The target was a PIN domain-containing protein from Hyphomicrobiales.

Target sequence: MVKVMFDTNVFSNLSKGEISPDQIPSDWEPVATHIQWDEIQQTKNVVIREKISSIFSEYLVEKIPTTTAVYGISKWGEAEWSGPSSAYNNLLQQLDAHRPHRNNPKDALIADTCLQRGIKLVTNDRALLKIAESNSIETTNLEAI

The starting design was a 63-residue minibinder with two helices: NMSAEEADDAELRELYELYLQFRRRRAAAGANGGDEEEDEEEEMMFHFAYLIMEMARRRRRAQ

Folding the sequences together gives this model.
């Protein structure tokens, strides 16, 4: 079984019908941080939010803390501080240079967590793939499978 | 007493029905300038939930 973490934007390919869930390796176990959970909680329709939260809670294998705490993003009990992390700052700086209008701190936290915990990062974002790979994060391009 | 597979099937049906309701509301609101970015985020969340459920269902069927 392989623990995998999806970035927050990978699902645009699914909504366009470009990738079927059947293409996903059956030995992948999805894990998530509070970042993915927090995006679900931003859903304003209570019925939708509760249903999706129930599915996320029932079917995710593990909810893990991020390995760096960032002001305005991290929550008590949902992040660890492993000391100054040049990997997070380096990842963020590289992402900001390539994607200046994206929510890069969240993706940098996800990527840093994947690096520190040995989790595979799964995304279809070419900049994130290139930057994660250059930082020795195991990645898979969802479009290439 | 439902099996895990029957429970998963029921969950998927409920998600799909809720998704259809969402699409109807989105279509009706589009002429009135609804929040397009929020609607796109909600649509992505439906697809995320679907993927997670299908991965779990496949793991159970492979056992």
């Amino acid at each position: 079984m392989v623990k995998v973490m999806f970035d927050t934007n990978v699902f645009s390919n699914l909504s366009k019908g470009e990738i079927s869930p059947d293409q996903i390796p059956s030995d992948w176990e999805p894990v998530a941080t509070h970042i993915q959970w927090d995006e679900i909680q931003q859903t304003k329709n209570v019925v939708i939010r509760e249903k999706i939260s129930s599915i996320f809670s029932e079917y995710l294998v593990e909810k893990i803390p991020t390995t760096t705490a960032v002001y305005g993003i991290s929550k008590w009990g949902e992040a660890e501080w492993s000391g100054p992390s040049s990997a997070y700052n380096n990842l963020l700086q590289q992402l900001d240079a390539h994607r200046p209008h994206r929510n890069n701190p969240k993706d940098a936290l996800i990527a840093d967590t994947c690096l520190q915990r040995g989790i595979k990062l799964v995304t279809n974002d070419r900049a994130l793939l290139k930057i994660a790979e250059s930082n020795s994060i195991e990645t898979t391009n969802l479009e290439a499978i | 007493n439902m099996s895990a597979e029957e429970a998963d099937d029921a969950e998927l049906r409920e998600l799909y029905e809720l998704y259809l309701q969402f699409r109807r509301r989105r279509a009706a609101a589009g002429a009135n300038g609804g929040d397009e970015e929020e609607d796109e985020e909600e649509e992505m969340m439906f697809h995320f939930a679907y993927l997670i459920m299908e991965m779990a269902r496949r793991r159970r069927r492979a056992q």

The site on the target combined a hydrophobic patch (Phe6, Phe11, Ile24, Trp28, Pro30) with a helical stretch bearing Ile48, Lys51, Ile52, Ile55, Phe56 and Tyr59. The binder's first helix lay along that stretch, while its second also covered the patch. Binding was never measured; every structure and outcome here came from prediction.

## Design 1: L15V

Binder Leu15, in the first helix, rested against target Ile55. With L15V, predicted affinity fell, and the complex could not be modelled reliably. Valine is shorter and less suited to helices, so it may have failed to reach Ile55. The starting design remained the current lead.

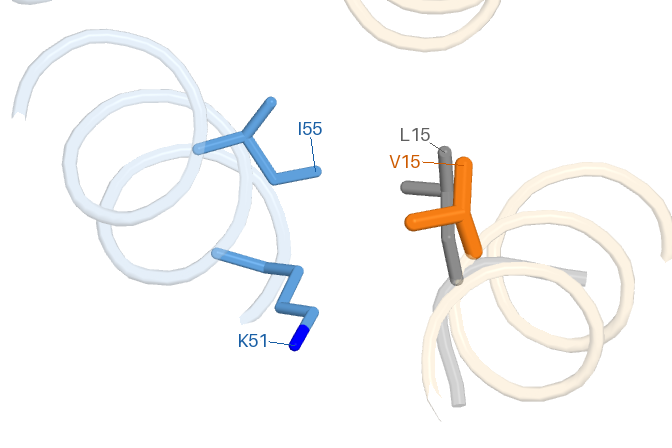
L15V near target Lys51 and Ile55, with the old side chain gray, the new one orange and target residues blue. These views use one predicted model apiece and draw its polar contacts as dashes; only those that persist from model to model count as bonds in the text.

## Design 2: M45N/F48M

In the second helix, binder Met45 touched target Glu39 and Ile40, and Phe48 touched target Phe11, Gln36 and Phe56. M45N/F48M was predicted to be harmless but offered no gain, and was not kept. Asn45 met target Ile52 instead, while Met48 retained both phenylalanine contacts, suggesting that a flexible hydrophobic chain could stand in for the ring.

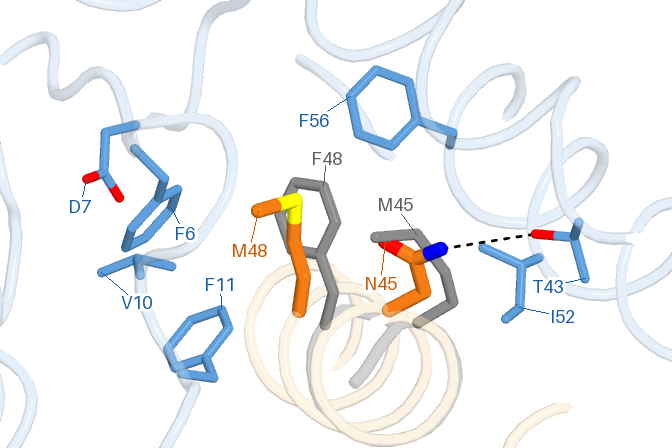
M45N/F48M among target residues including Phe11, Ile52 and Phe56.

## Design 3: M53I

Binder Met53, in the second helix, lay against target Ile55 and Tyr59. M53I raised predicted affinity sharply and became the current lead. Ile53 had the same partners, so the contacts alone did not explain the gain. A stiffer, branched side chain may have fitted this surface more snugly.

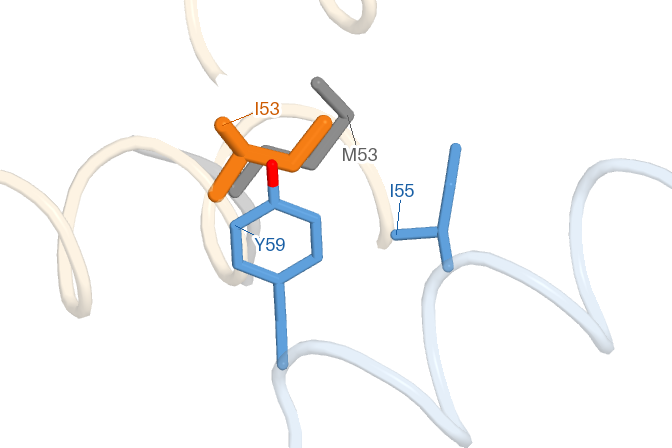
M53I beside target Ile55 and Tyr59.

## Design 4: A7H/R25N

Both positions were on the first helix's fringe: binder Ala7 grazed target Tyr59, and Arg25 brushed target Asn45 and Ile48. After A7H/R25N, predicted affinity held level and the current lead stood. His7 hydrogen-bonded to target Glu58, while Asn25 made no lasting contact. A peripheral bond that competes with water may be worth little.

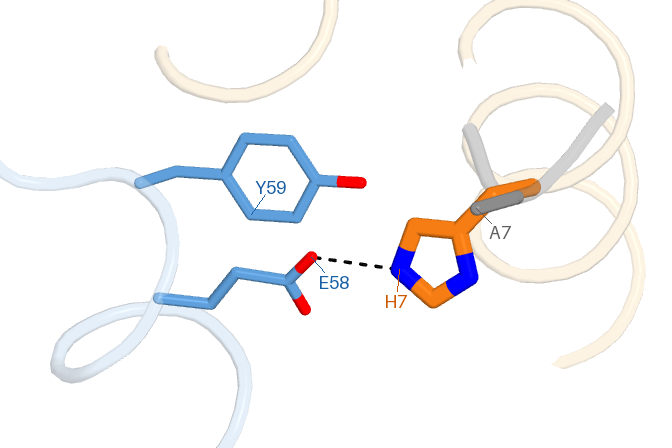
A7H next to target Glu58 and Tyr59.

## Design 5: E42H/R58D

Binder Glu42 touched target Thr43. Binder Arg58, near the second helix's end, hydrogen-bonded to the backbone of target Pro21 and Ile24 and lay against Asp22. E42H/R58D was a far poorer predicted binder, with no dependable placement, and was dropped. Aspartate cannot donate those bonds and might be repelled by Asp22, although His42 could also have been responsible.

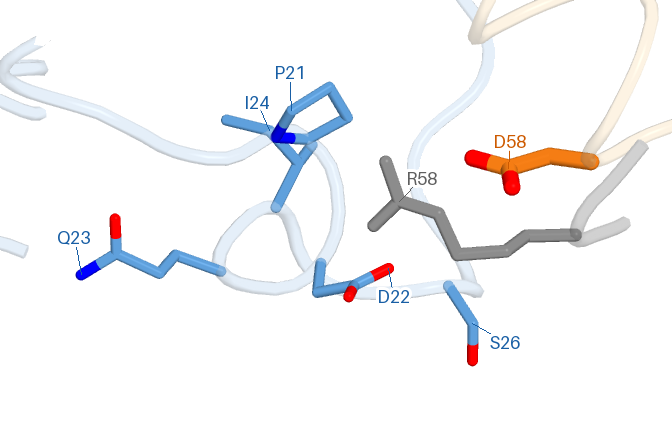
R58D, laid onto the earlier design's pose, near target Pro21, Asp22 and Ile24.

## Design 6: F46L/F48L

Binder Phe46 leaned on target Ile48, and binder Phe48 met target Phe6, Phe11 and Phe56. The modelled interface deteriorated severely with F46L/F48L, leaving the binding position uncertain, and the pair was discarded. Losing both rings probably left too little bulk at the centre. Since methionine had been tolerated at 48, aromaticity there was unlikely to be the whole explanation.

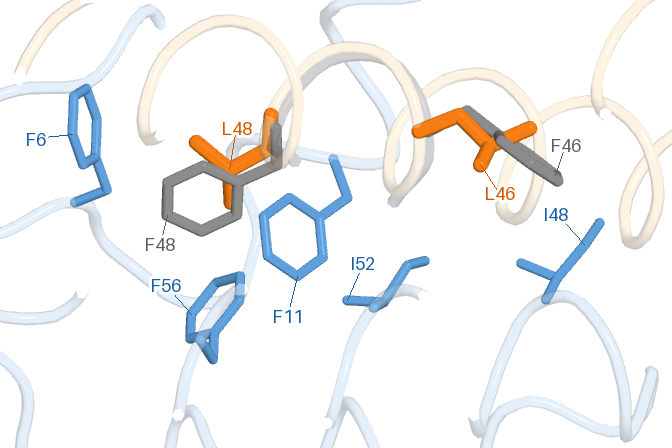
F46L/F48L with target Phe6, Phe11, Ile48 and Phe56.

## Design 7: F46H/I52T

Binder Phe46 covered target Ile48, while binder Ile52 touched target Pro30 and Tyr59. F46H/I52T was predicted to be very harmful, gave no trustworthy complex and was set aside. Both substitutions brought polar groups to hydrophobic contacts, where shedding water is costly, so either could have done the damage.

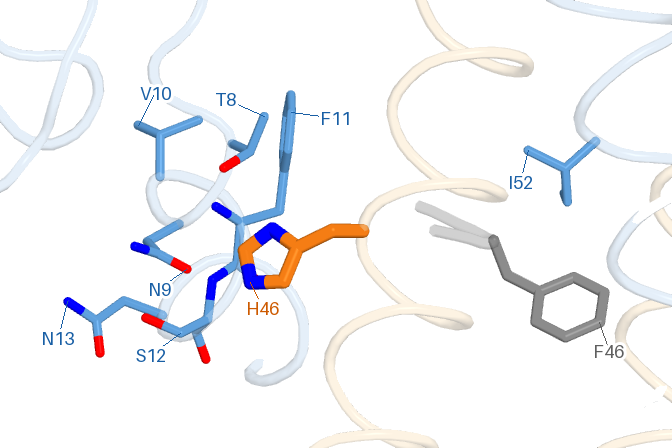
F46H, laid onto the earlier design's pose, with target residues including Asn9, Phe11 and Ile52.

## Design 8: L51V/R59Y

Binder Leu51 sat against target Phe6, Phe11 and Ile24. Near the binder's C-terminus, Arg59 touched target Met1 and hydrogen-bonded to the Trp28 backbone. Predicted affinity fell steeply with L51V/R59Y, no convincing arrangement emerged, and the current lead stayed. Valine may have underfilled the patch, and tyrosine lacks arginine's charge and flexibility; this design could not separate the two.

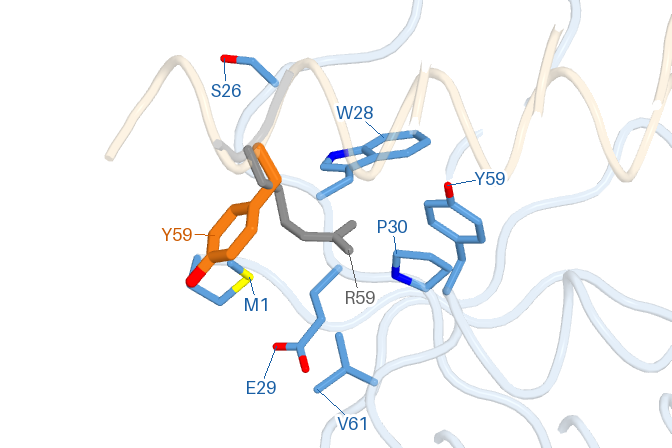
R59Y near target Met1, Trp28 and Glu29.

## Design 9: M45L/F48Y

Binder Met45 touched target Glu39, Ile40 and Ile52, and binder Phe48 met target Phe6, Phe11 and Phe56. With M45L/F48Y the modelled interface improved, making this the current lead. Leu45 concentrated on Ile40, Tyr48 kept all three aromatic partners, and binder Arg58 gained target Ser26. Leucine may have fitted more compactly while tyrosine preserved the ring contacts, but neither could be credited alone.

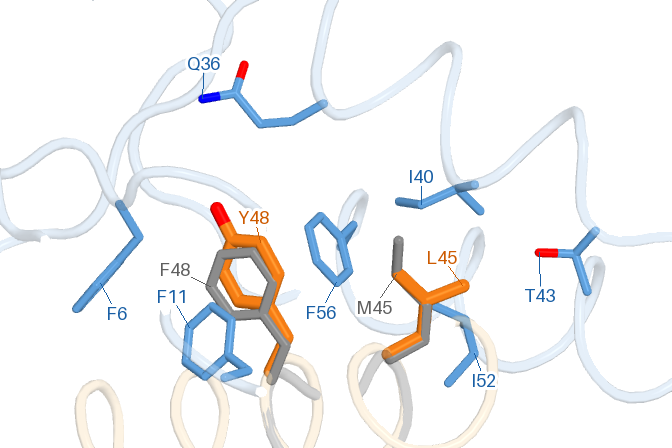
M45L/F48Y with target Phe6, Phe11, Ile40 and Phe56.

## Design 10: M55I/R59K

Binder Met55 reached target Phe6, Ile24, Trp28 and Pro30, and binder Arg59 now lay against target Met1 and Glu29. M55I/R59K proved a much poorer predicted binder and was not retained. Ile55 no longer reached Phe6, and Lys59 lost Glu29, though it bonded to the Trp28 backbone. Methionine's reach, arginine's broad charged tip, or both may have mattered.

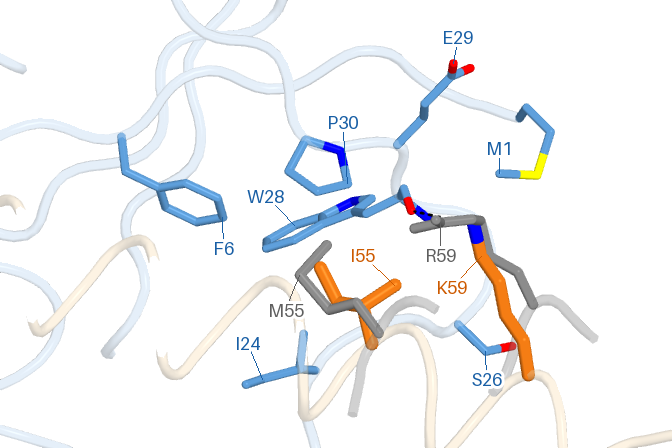
M55I/R59K with target Met1, Phe6, Trp28 and Glu29.

## Design 11: D8M/E43H

Binder Asp8 hydrogen-bonded to target Tyr59, whereas binder Glu43 had no consistent partner. D8M/E43H lowered predicted affinity greatly and was rejected; the binder could not be placed with any certainty. Losing the aspartate's hydrogen bond was a plausible cause, though an indirect effect of His43 remained possible.

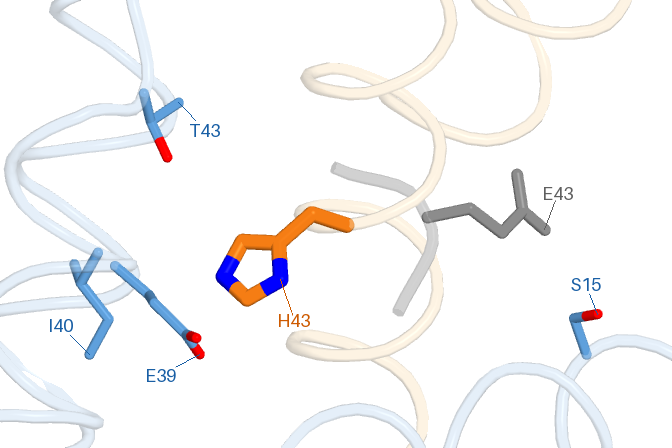
E43H, laid onto the earlier design's pose, near target Ser15, Glu39, Ile40 and Thr43.

## Design 12: R59Y

R59Y was now made alone, replacing the binder arginine that touched target Met1 and Glu29. It was predicted to be strongly harmful, so Arg59 stayed. Tyr59 of the binder kept Met1 but lost Glu29, and binder Arg58 lost target Asp22. A long, positive side chain apparently suited this acidic edge better than a neutral ring.

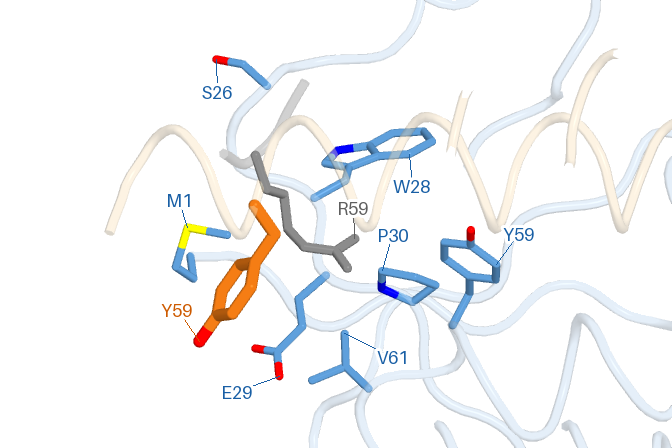
R59Y beside target Met1, Trp28 and Glu29.

## Design 13: A7L/L45A

Binder Ala7 only skimmed target Tyr59, and binder Leu45 rested on target Ile40. Under A7L/L45A the modelled interface deteriorated badly, with no reliable docking, and the current lead was unchanged. Histidine at 7 and asparagine at 45 had each been tolerated in other pairs, so alanine may simply have been too small at 45, though Leu7 could have contributed.

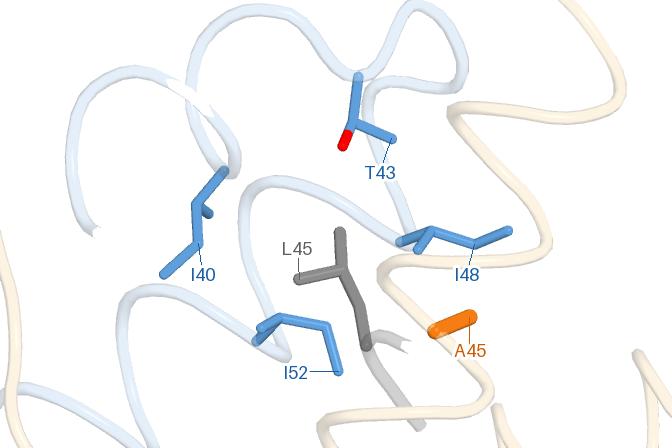
L45A, laid onto the earlier design's pose, near target Ile40, Thr43, Ile48 and Ile52.

## Design 14: Y48F/R59M

Binder Tyr48 touched target Phe6, Phe11 and Phe56, and binder Arg59 touched target Met1 and Glu29. Predicted affinity dropped heavily with Y48F/R59M, which was not carried forward. Both new residues kept the same partners, so the contacts gave no explanation. Phe48 had served in earlier leads, which cast suspicion on the lost charge beside Glu29, although the tyrosine hydroxyl may also have counted.

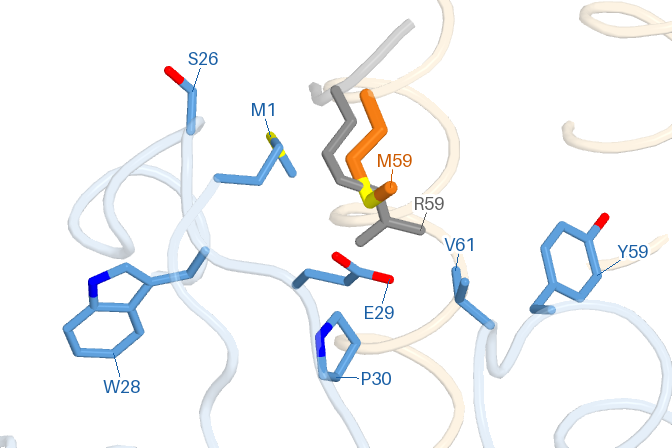
R59M near target Met1, Trp28 and Glu29.

## Design 15: I52L/R58A

Binder Ile52 touched target Pro30, Phe56 and Tyr59. Binder Arg58 bonded to the backbone of target Pro21 and Ile24 and touched Asp22 and Ser26. I52L/R58A was a better predicted binder and became the current lead. Leu52 kept Pro30 and Phe56, and Ala58 kept only Ser26, so the arginine's hydrogen bonds were dispensable here. Both new residues favor helices, which may have outweighed the lost contacts.

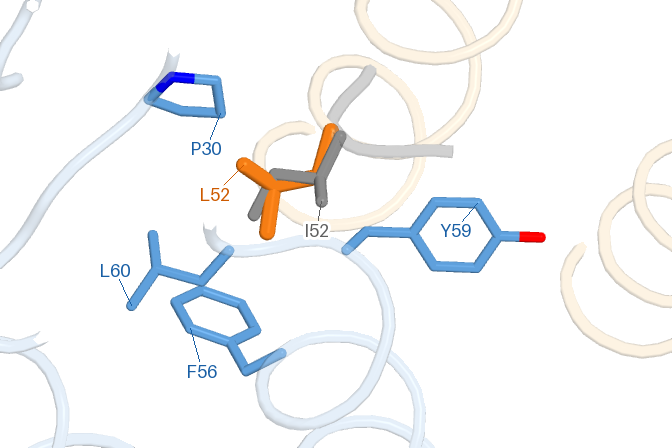
I52L with target Pro30, Phe56, Tyr59 and Leu60.

## Design 16: F22S/I53L

Binder Phe22, in the first helix, covered target Ile48, and binder Ile53 met target Ile55 and Tyr59. F22S/I53L was predicted to be highly harmful and was left behind. Ser22 hardly reached Ile48, and although Leu53 kept both partners, binder Asp8 lost its hold on target Tyr59. Lost hydrophobic cover, a changed shape at 53, or both may have shifted the first helix.

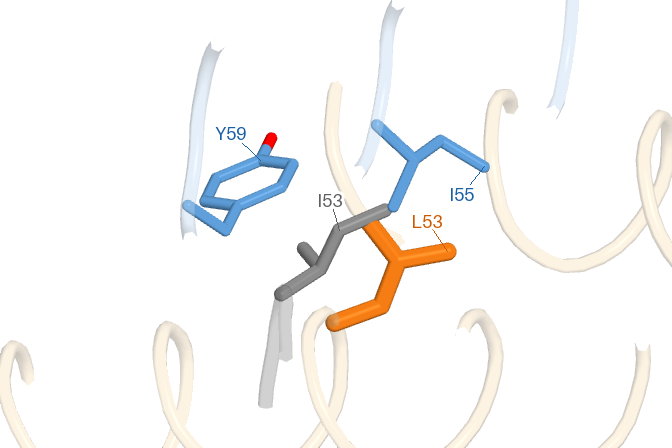
I53L beside target Ile55 and Tyr59.

## Design 17: E54Q

Binder Glu54, in the second helix, lay against target Pro21 and Ile24. E54Q left predicted affinity essentially unchanged and was not adopted. Gln54 kept Pro21 and bonded to the target's Ile19 backbone, but binder Tyr48 and Leu51 lost target Phe11. These changes may have cancelled, and the negative charge appeared unnecessary.

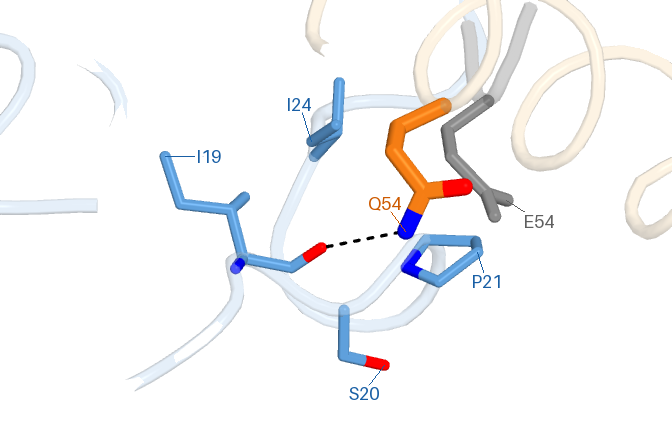
E54Q near target Ile19, Ser20, Pro21 and Ile24.

## The final design

Design 15 was the best overall, carrying M45L/F48Y/I52L/M53I/R58A. It was a far better predicted binder than the start, with a confidently modelled interface.

Final sequence: NMSAEEADDAELRELYELYLQFRRRRAAAGANGGDEEEDEEEEMLFHYAYLLIEMARARRRAQ

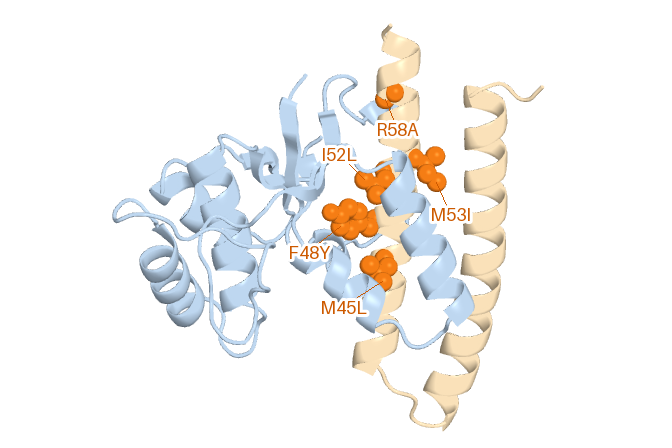
The final complex, with the target pale blue, the binder pale orange and side chains that differ from the start as orange spheres.

## What the target wants

The predictions favored a well-filled hydrophobic face on the binder's second helix. Tyr48, Leu51, Leu52 and Met55 covered the target's Phe6, Phe11, Ile24, Trp28, Pro30 and Phe56, with Leu45 against target Ile40. The clearest single gain was isoleucine at 53, against target Ile55 and Tyr59. Binder Leu15 was preferred over valine beside target Ile55, and phenylalanines at 22 and 46 covered target Ile48, although those two were only tested in paired substitutions.

At the edges, the predictions favored arginine at binder position 59, near target Trp28 and Glu29: every design that replaced it did far worse, including one with lysine. Binder Asp8, bonded to target Tyr59, also seemed worth keeping, on weaker evidence. Position 54 accepted glutamine, and 58 could be as small as alanine.

The models generally disfavored smaller or more polar residues in the hydrophobic core, M45N/F48M being a tolerated exception, and possibly an acid at binder position 58 beside target Asp22. Extra hydrogen bonds at the rim brought no net predicted gain.